Designing a nanobody against a hydrogenase maturation protease

The target is a hydrogenase maturation protease from Actinomycetota, or possibly one domain of it: MTGEVLVGGIGLPWLRDLDFGTKFIERVENLPWPEGVLLEDLSYAAHRVLHRLQEIVPSKVVLVGAMPRDVDPPGTVRRYRLDLTPPPPEEVHDRLSESVGGIIDLDHTLAVVRYWQALPVDTTVIEVEPEDRAFGLGFSDPVEQAVEEVLRLVREEVGVTGVPG

The starting nanobody, numbered sequentially rather than by an antibody scheme, is: EVQLQESGGGLVQAGGSLRLSCAASGSISSYDFAGWYRQAPGKQREVVAVIMSGGETMYVDSVKGRFTISRDNAKNTVYLQMNSLKPEDTAVYYCNVKDMFRRSYEEWGKGTLVTVSS

Modelled complex:
């Protein structure tokens, strides 16, 4: 019997590719998913994300978003197991002070929830390298083309395409 | 749930000004964002301006310096002051509020027509 798996999208509204996590969840949430898989837009203040994680208490988390790393071509998809080592308190304070109107990006959210140790050991991040971060709506072509790959990886993580273990 | 009603649209000559108002039927202070969008005939809806709960604003480049978004939480109203209007600003203008938990709901008004004649 599996516990709940949370697939969370984190995006920055109106900043085109940086809104990937939000718009990805909107696009795929009505597809068939296994029982116990929750897909949620977590694009809100980090303390609200923390509260939501404490309500669900998921056994596994998959976080989806766009984050510029500036070492890969736009549209590159990266998947990694999140290192849950809490950041030093100074980094958390600095990250919180950087928020704009209560909206924070993927890295800010990760720093805060790691500090409060709210994530399960089984936490995976799937991120896309953005091209266009301007104020506006819609994805650049490379990020639009990445949607299918991100969906495939999310389905792998929640067991849609794999052999049950 | 909140109902939104836009007003202040109309016909104006190029170079003129209009002030749009978006009155809410209830409190909007719990919504994290308020914004104005527009849709010209045959075009996709575009974001024009947003104001966040903390007071920060963003504008599309084509309206920067000409349009100002503001909100009055005591009156549950969002405003768009439009100055130096151009024929390209002709569109139906929609007001919107959205909370940070974006999977729940956002609320939209029915729109108000702005026509800018040359």

Every structure and binding effect described here comes from prediction, and none is measured.

Round 1. What happens with glutamate in place of Tyr31 in the binder's CDR1 and asparagine in place of Phe101 in CDR3? Neither aromatic residue makes a steady contact with the target. Result: the pair is predicted to be helpful, and this design becomes the parent for further mutations. Asn101 grazes the target's Ala45 and Arg48, Glu31 makes no lasting contact, and the binder's Asp32 loses its salt bridge to Arg48. These contacts do not explain the gain.

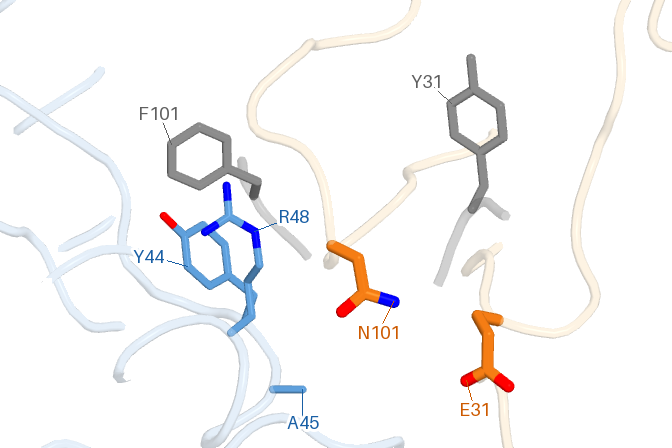
Glutamate in place of Tyr31 and asparagine in place of Phe101 near the target's Tyr44, Ala45 and Arg48, with old side chains gray, new ones orange and target residues blue. Each close-up shows one of several predicted models, with close polar atoms joined by dashes; the text follows the consensus of the predictions, so the two can differ.

Round 2. How does CDR2 take asparagine in place of Gly54 and isoleucine in place of Met58? The glycine has no regular contact, while the methionine lies against the target's Phe135. Result: the variant ranks worse and the parent stays. No reliable binding arrangement emerges, so neither mutation can be singled out.

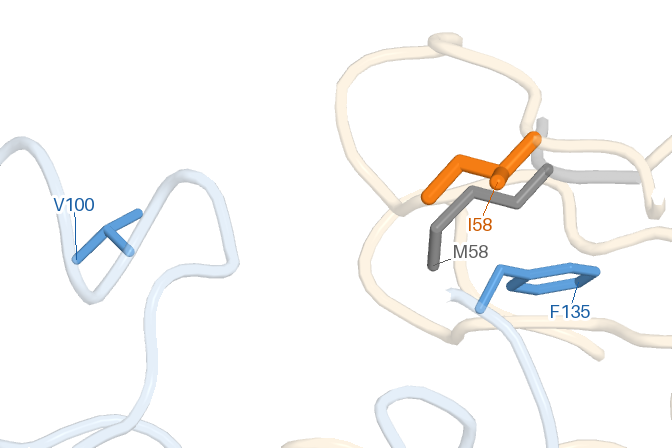
Isoleucine in place of Met58, with the target's Val100 and Phe135.

Round 3. What about alanine in place of Phe33 in CDR1 and lysine in place of Arg103 in CDR3? The phenylalanine rests on the target's Trp14, and the arginine sits near a like charge, the target's Arg52. Result: the mutations are predicted to be harmless but bring no gain, so the parent is kept. Ala33 still touches Trp14, and Lys103 meets the target's Pro13, Asp41 and Ser43. The binder's Met52, Lys98 and Met100 also close in on Trp14, perhaps making up for the missing ring.

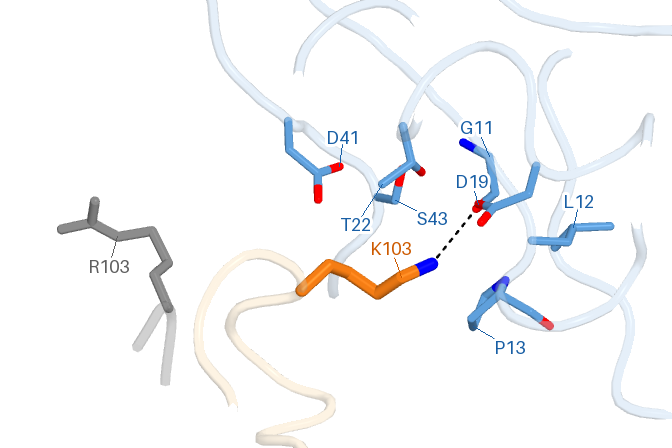
Lysine in place of Arg103, with target residues including Pro13, Asp41 and Ser43.

Round 4. How do the same sites respond to aspartate in place of Phe33 and histidine in place of Arg103? The old residues again lie on the target's Trp14 and near its Arg52, respectively. Result: the modelled interaction gets weaker, and the variant is dropped. Asp33 touches Trp14 and His103 meets the target's Tyr44, but the binder's framework Val47 loses contact with Trp14. Burying a carboxylate against tryptophan may be costly, though the histidine could also be responsible.

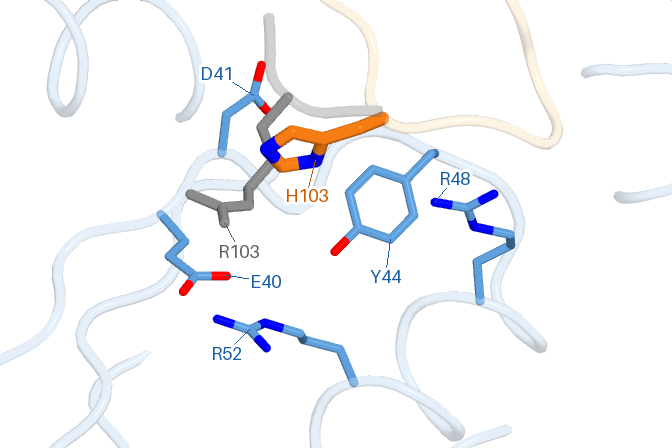
Histidine in place of Arg103, with the target's Glu40, Asp41, Tyr44, Arg48 and Arg52.

Round 5. What follows from leucine in place of Phe33 and arginine in place of Tyr105? Phe33 contacts the target's Trp14, whereas Tyr105, in CDR3, has no steady partner. Result: the design ranks about level with the parent, which is retained. Leu33 keeps the Trp14 contact, Arg105 finds no partner, and the binder's Lys98 gains a hydrogen bond to the backbone of the target's Ser43. At this stage a nonpolar side chain at 33 seems sufficient, aromatic or not.

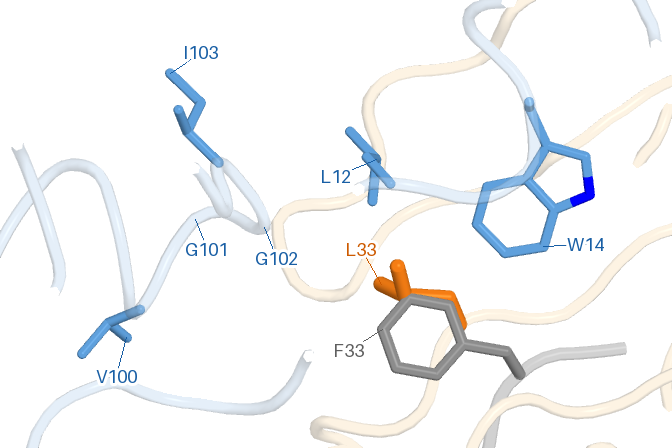
Leucine in place of Phe33, with target residues including Trp14 and Val100 to Ile103.

Round 6. Suppose leucine in place of Phe33 comes instead with asparagine in place of Ser53? Phe33 sits on the target's Trp14, and the CDR2 serine makes no consistent contact. Result: this pair is predicted to be harmful and is discarded. The binder cannot be placed with confidence. Since leucine is tolerated in round 5, suspicion falls on Asn53, which might disturb the loop's shape.

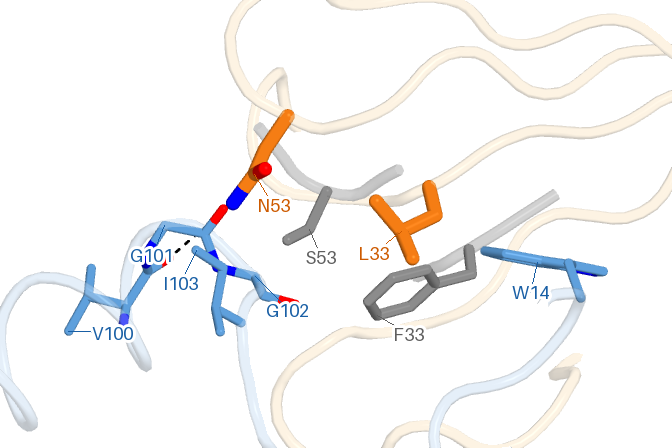
Leucine in place of Phe33 and asparagine in place of Ser53, with the target's Trp14 and Val100 to Ile103.

Round 7. What comes of tyrosine in place of Met52, isoleucine in place of Met58 and glutamine in place of Met100? In CDR2, Met52 skims the target's Gly101 and Met58 leans on its Phe135; in CDR3, Met100 brushes its Ser43, Tyr44 and Ala45. Result: the modelled interaction gets stronger, making this the new parent. The binder shifts, and Tyr52 lies against the target's Trp14 while hydrogen bonding to the backbone of Pro13. Ile58 holds on to Phe135, and Gln100 lightly touches Tyr44 and Arg48. The binder's Phe33 now reaches Pro13, and its Glu31 forms a salt bridge with Arg48. Tyrosine plausibly suits this loop by offering both a ring and a hydroxyl, but its share of the gain is not isolated.

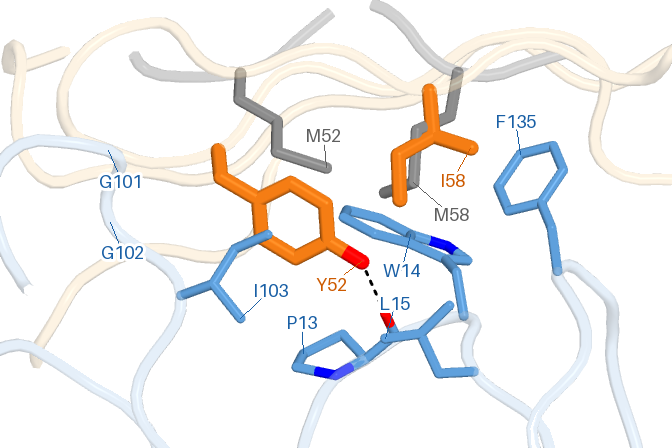
Tyrosine in place of Met52 and isoleucine in place of Met58, with target residues including Pro13, Trp14 and Phe135.

Round 8. How does CDR2 fare with glutamate in place of Tyr52, phenylalanine in place of Gly54 and arginine in place of Glu56? On the target, Tyr52 engages Pro13 and Trp14, Gly54 grazes Val100 and Gly101, and Glu56 rests against Ile103. Result: the variant ranks far lower, leaving the parent in place. Its position on the target is uncertain. Trading a ring for a charge beside Trp14 is one likely cost, and extra bulk at 54 may be another.

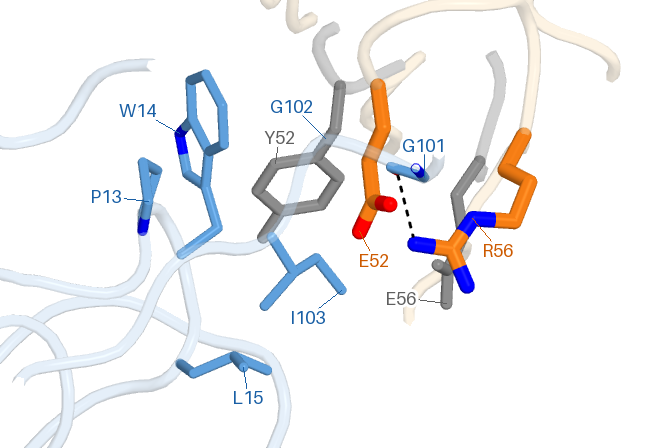
Glutamate in place of Tyr52 and arginine in place of Glu56, with target residues including Pro13, Trp14 and Ile103.

Round 9. What is the effect of glycine in place of Glu31 and methionine in place of Tyr59? Glu31 hydrogen bonds to the target's His47 and pairs with its Arg48, both helical, while Tyr59 in CDR2 just reaches its Phe135. Result: the pair is predicted to be very harmful and is not kept. There is no dependable model of the complex. Glycine cannot make the glutamate's salt bridge, which may explain the fall, although Met59 could contribute.

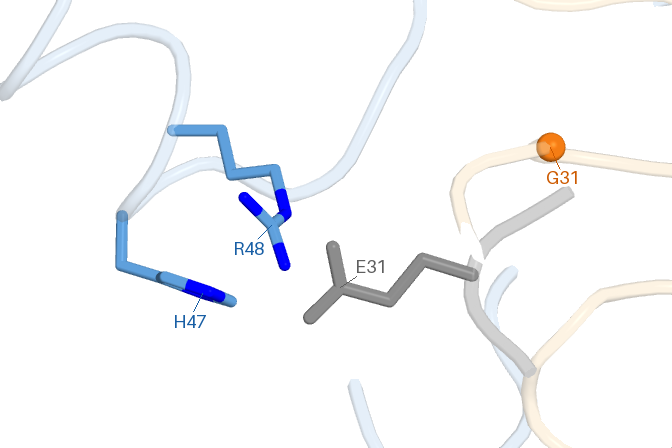
Glycine in place of Glu31, overlaid on the parent's pose beside the target's His47 and Arg48.

Round 10. What about leucine in place of Phe33, glutamine in place of Ile58 and methionine in place of Tyr59? Phe33 now covers the target's Pro13 and Trp14, Ile58 contacts its Phe135, and Tyr59 brushes that same ring. Result: the design ranks worse, so the parent stands. Leu33 touches the target's Trp14 and Ile103 but not Pro13, and Gln58 and Met59 stay by Phe135. The binder's Tyr52 loses its hydrogen bond and its Glu56 leaves Ile103. That loosening, or a polar amide against Phe135, may be the cost. Met59 appears here with a smaller drop, which points toward Gly31 in round 9.

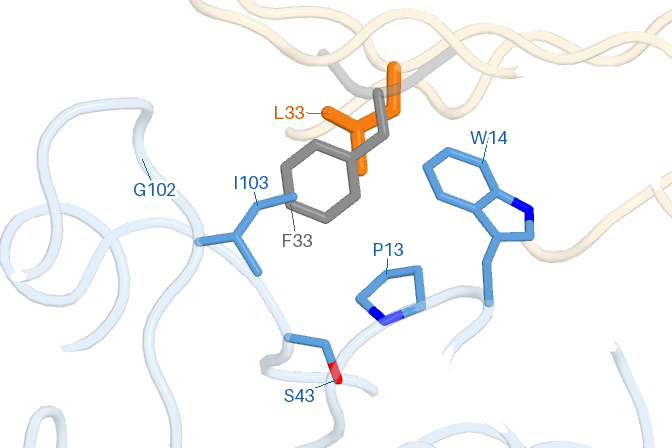
Leucine in place of Phe33, with the target's Pro13, Trp14, Ser43, Gly102 and Ile103.

Round 11. Consider aspartate in place of Glu31, glycine in place of Tyr52 and glutamine in place of Tyr59: how do they rank? The old residues meet the target at His47 and Arg48, at Pro13 and Trp14, and faintly at Phe135, respectively. Result: the modelled interaction gets much weaker, and the parent is unchanged. No trustworthy placement is found. Glycine removes both ring and hydroxyl at 52, and aspartate keeps the charge at 31 but may lack the reach.

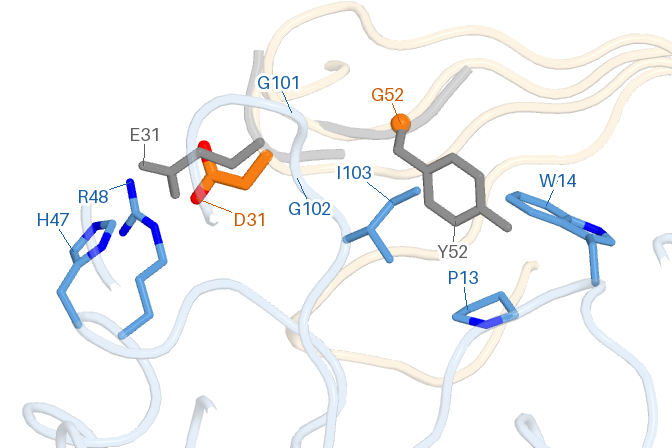
Glycine in place of Tyr52 and aspartate in place of Glu31, overlaid on the parent's pose, with target residues including Pro13, Trp14, His47 and Arg48.

Round 12. What happens with leucine in place of Val50, tryptophan in place of Tyr52 and glutamate in place of Arg102? Val50 in CDR2 touches the target's Trp14 and Phe135, Tyr52 holds its Pro13 and Trp14, and Arg102 in CDR3 lies against its Asp41. Result: this design ranks far worse and is set aside. Its binding geometry is unresolved. Larger side chains may crowd Trp14, and a glutamate could be repelled by Asp41.

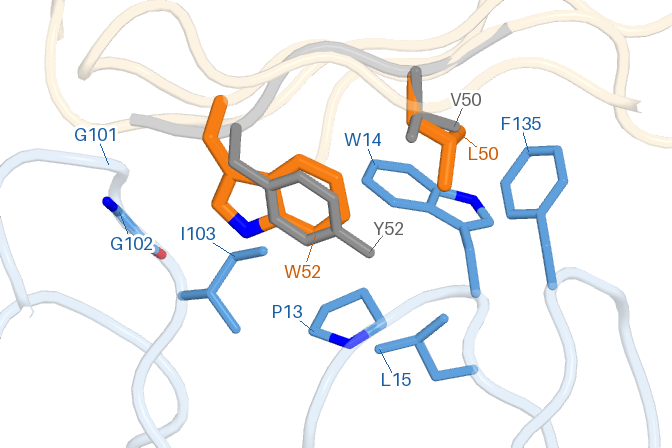
Tryptophan in place of Tyr52 and leucine in place of Val50, overlaid on the parent's pose, with target residues including Pro13, Trp14 and Phe135.

Round 13. How about proline in place of Val50, phenylalanine in place of Tyr52 and serine in place of Gly55? Val50 contacts the target's Trp14 and Phe135, Tyr52 its Pro13 and Trp14, and Gly55 skims its Gly101. Result: together they are predicted to be very harmful, and the parent remains. The model settles on no convincing arrangement. Phenylalanine lacks the hydroxyl for a hydrogen bond, but proline could equally distort the binder's strand.

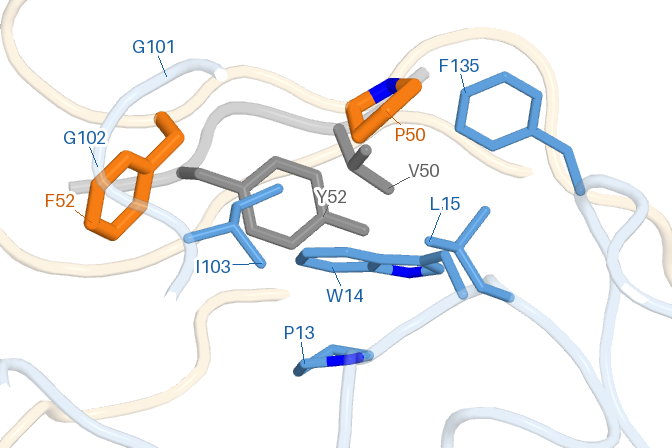
Phenylalanine in place of Tyr52 and proline in place of Val50, with target residues including Pro13, Trp14 and Phe135.

Round 14. What follows from valine in place of Ala34, isoleucine in place of Glu56 and aspartate in place of Glu106? Ala34 in CDR1 grazes the target's Trp14, Glu56 rests on its Ile103, and Glu106 in CDR3 has no steady contact. Result: the variant ranks higher and takes over as parent. Val34 still only grazes Trp14, Ile56 meets the target's Gly101, and Asp106 approaches a like charge, the target's Glu26. The binder's Glu31 keeps its salt bridge but no longer lies snugly along Arg48. Removing a charge beside a nonpolar patch at 56 may help, though the contacts give no clear explanation.

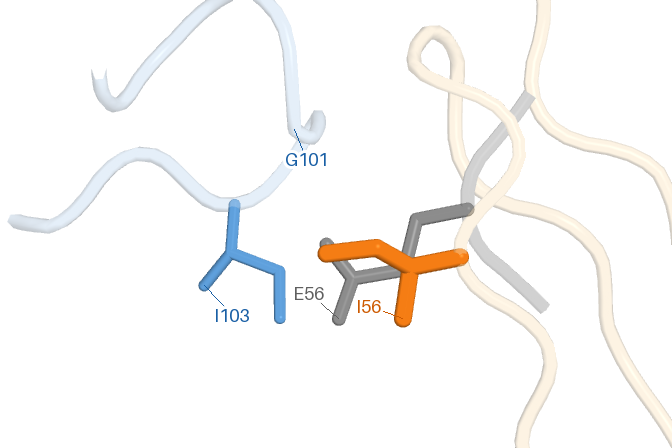
Isoleucine in place of Glu56, with the target's Gly101 and Ile103.

Round 15. What comes of asparagine in place of Gly54, arginine in place of Asp99 and lysine in place of Tyr105? Gly54 brushes the target's Val100, Gly101 and Gly102; in CDR3, Asp99 skims its Tyr44 and Tyr105 has no regular partner. Result: the set is predicted to be helpful and becomes the parent. Asn54 nestles against the target's Gly101 and hydrogen bonds to its backbone, Lys105 forms a salt bridge with the target's Glu29, and Arg99 only skims Tyr44. The binder's Ile56 leaves Gly101, and its Asn101 loses a hydrogen bond to Arg48. The new polar contacts probably outweigh these losses. Asn54 also appears in the lower-ranked round 2, so any benefit seems to depend on its surroundings.

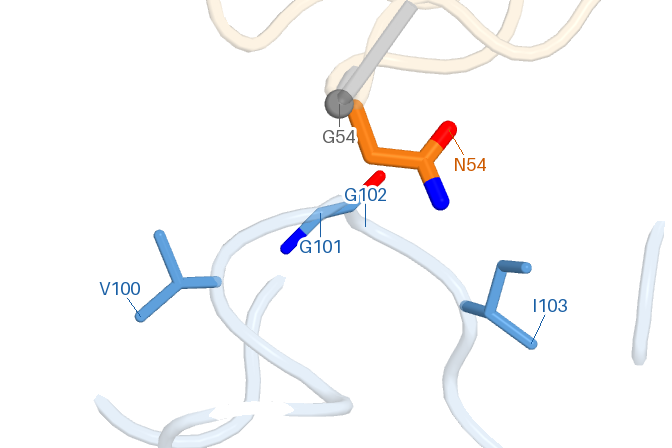
Asparagine in place of Gly54, with the target's Val100, Gly101, Gly102 and Ile103.

Round 16. How does the binder fare with tyrosine in place of Glu31, phenylalanine in place of Tyr52 and phenylalanine in place of Asn101? Glu31 and Asn101 both contact the target's Arg48, and Tyr52 engages its Pro13 and Trp14. Result: the modelled interaction gets far weaker, and the parent is kept. No confident complex is obtained. Restoring the starting aromatics removes the polar partners of Arg48, while Phe52 lacks the hydroxyl; either loss could matter.

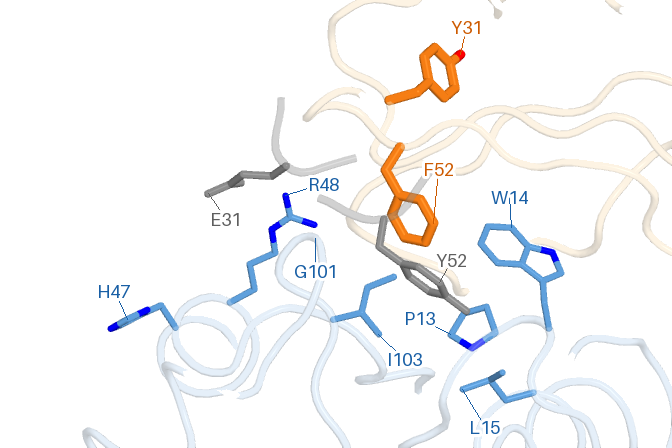
Phenylalanine in place of Tyr52 and tyrosine in place of Glu31, with target residues including Pro13, Trp14, His47 and Arg48.

The best design overall comes from round 15 and carries the mutations of rounds 1, 7, 14 and 15. It ranks far better than the start, and its interface is predicted with confidence.

Its sequence is: EVQLQESGGGLVQAGGSLRLSCAASGSISSEDFVGWYRQAPGKQREVVAVIYSNGITIYVDSVKGRFTISRDNAKNTVYLQMNSLKPEDTAVYYCNVKRQNRRSKDEWGKGTLVTVSS

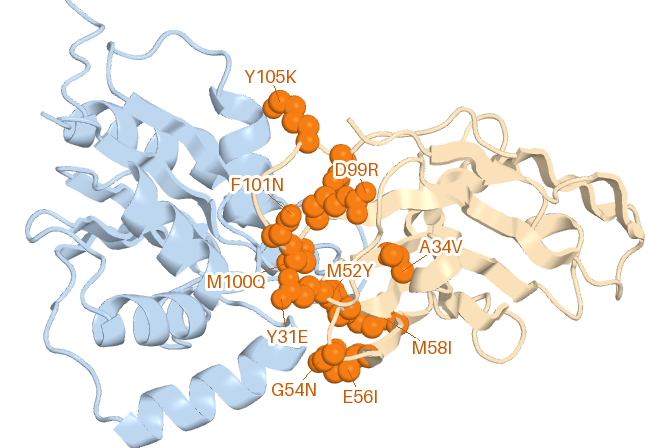
The final complex, with the target pale blue, the binder pale orange and side chains that differ from the start as orange spheres.

The predictions favor a nonpolar and aromatic surface over the target's loops at Pro13 and Trp14 and at Phe135 to Leu137. The binder's Phe33, Val47, Val50, Ile58 and Val60 supply it, with Tyr37 hydrogen bonding to Trp14 and Lys98 lying against Pro13 and Trp14. Tyrosine is preferred at 52, where it also bonds to the Pro13 backbone: every variant replacing it ranks far lower, though always with other mutations present.

Around this core, the predictions favor polar partners: glutamate at 31 and asparagine at 101 for the target's Arg48, asparagine at 54 for its Gly101 backbone, and lysine at 105 for its Glu29. The binder's Gln100 rests on the target's Tyr44, and its Arg103 on Glu40 and Asp41. With the same caution about combined mutations, the predictions argue against acidic residues at 33 or 52, leucine or proline at 50, asparagine at 53, glutamine at 58, glutamate at 102, and shortening or removing the glutamate at 31.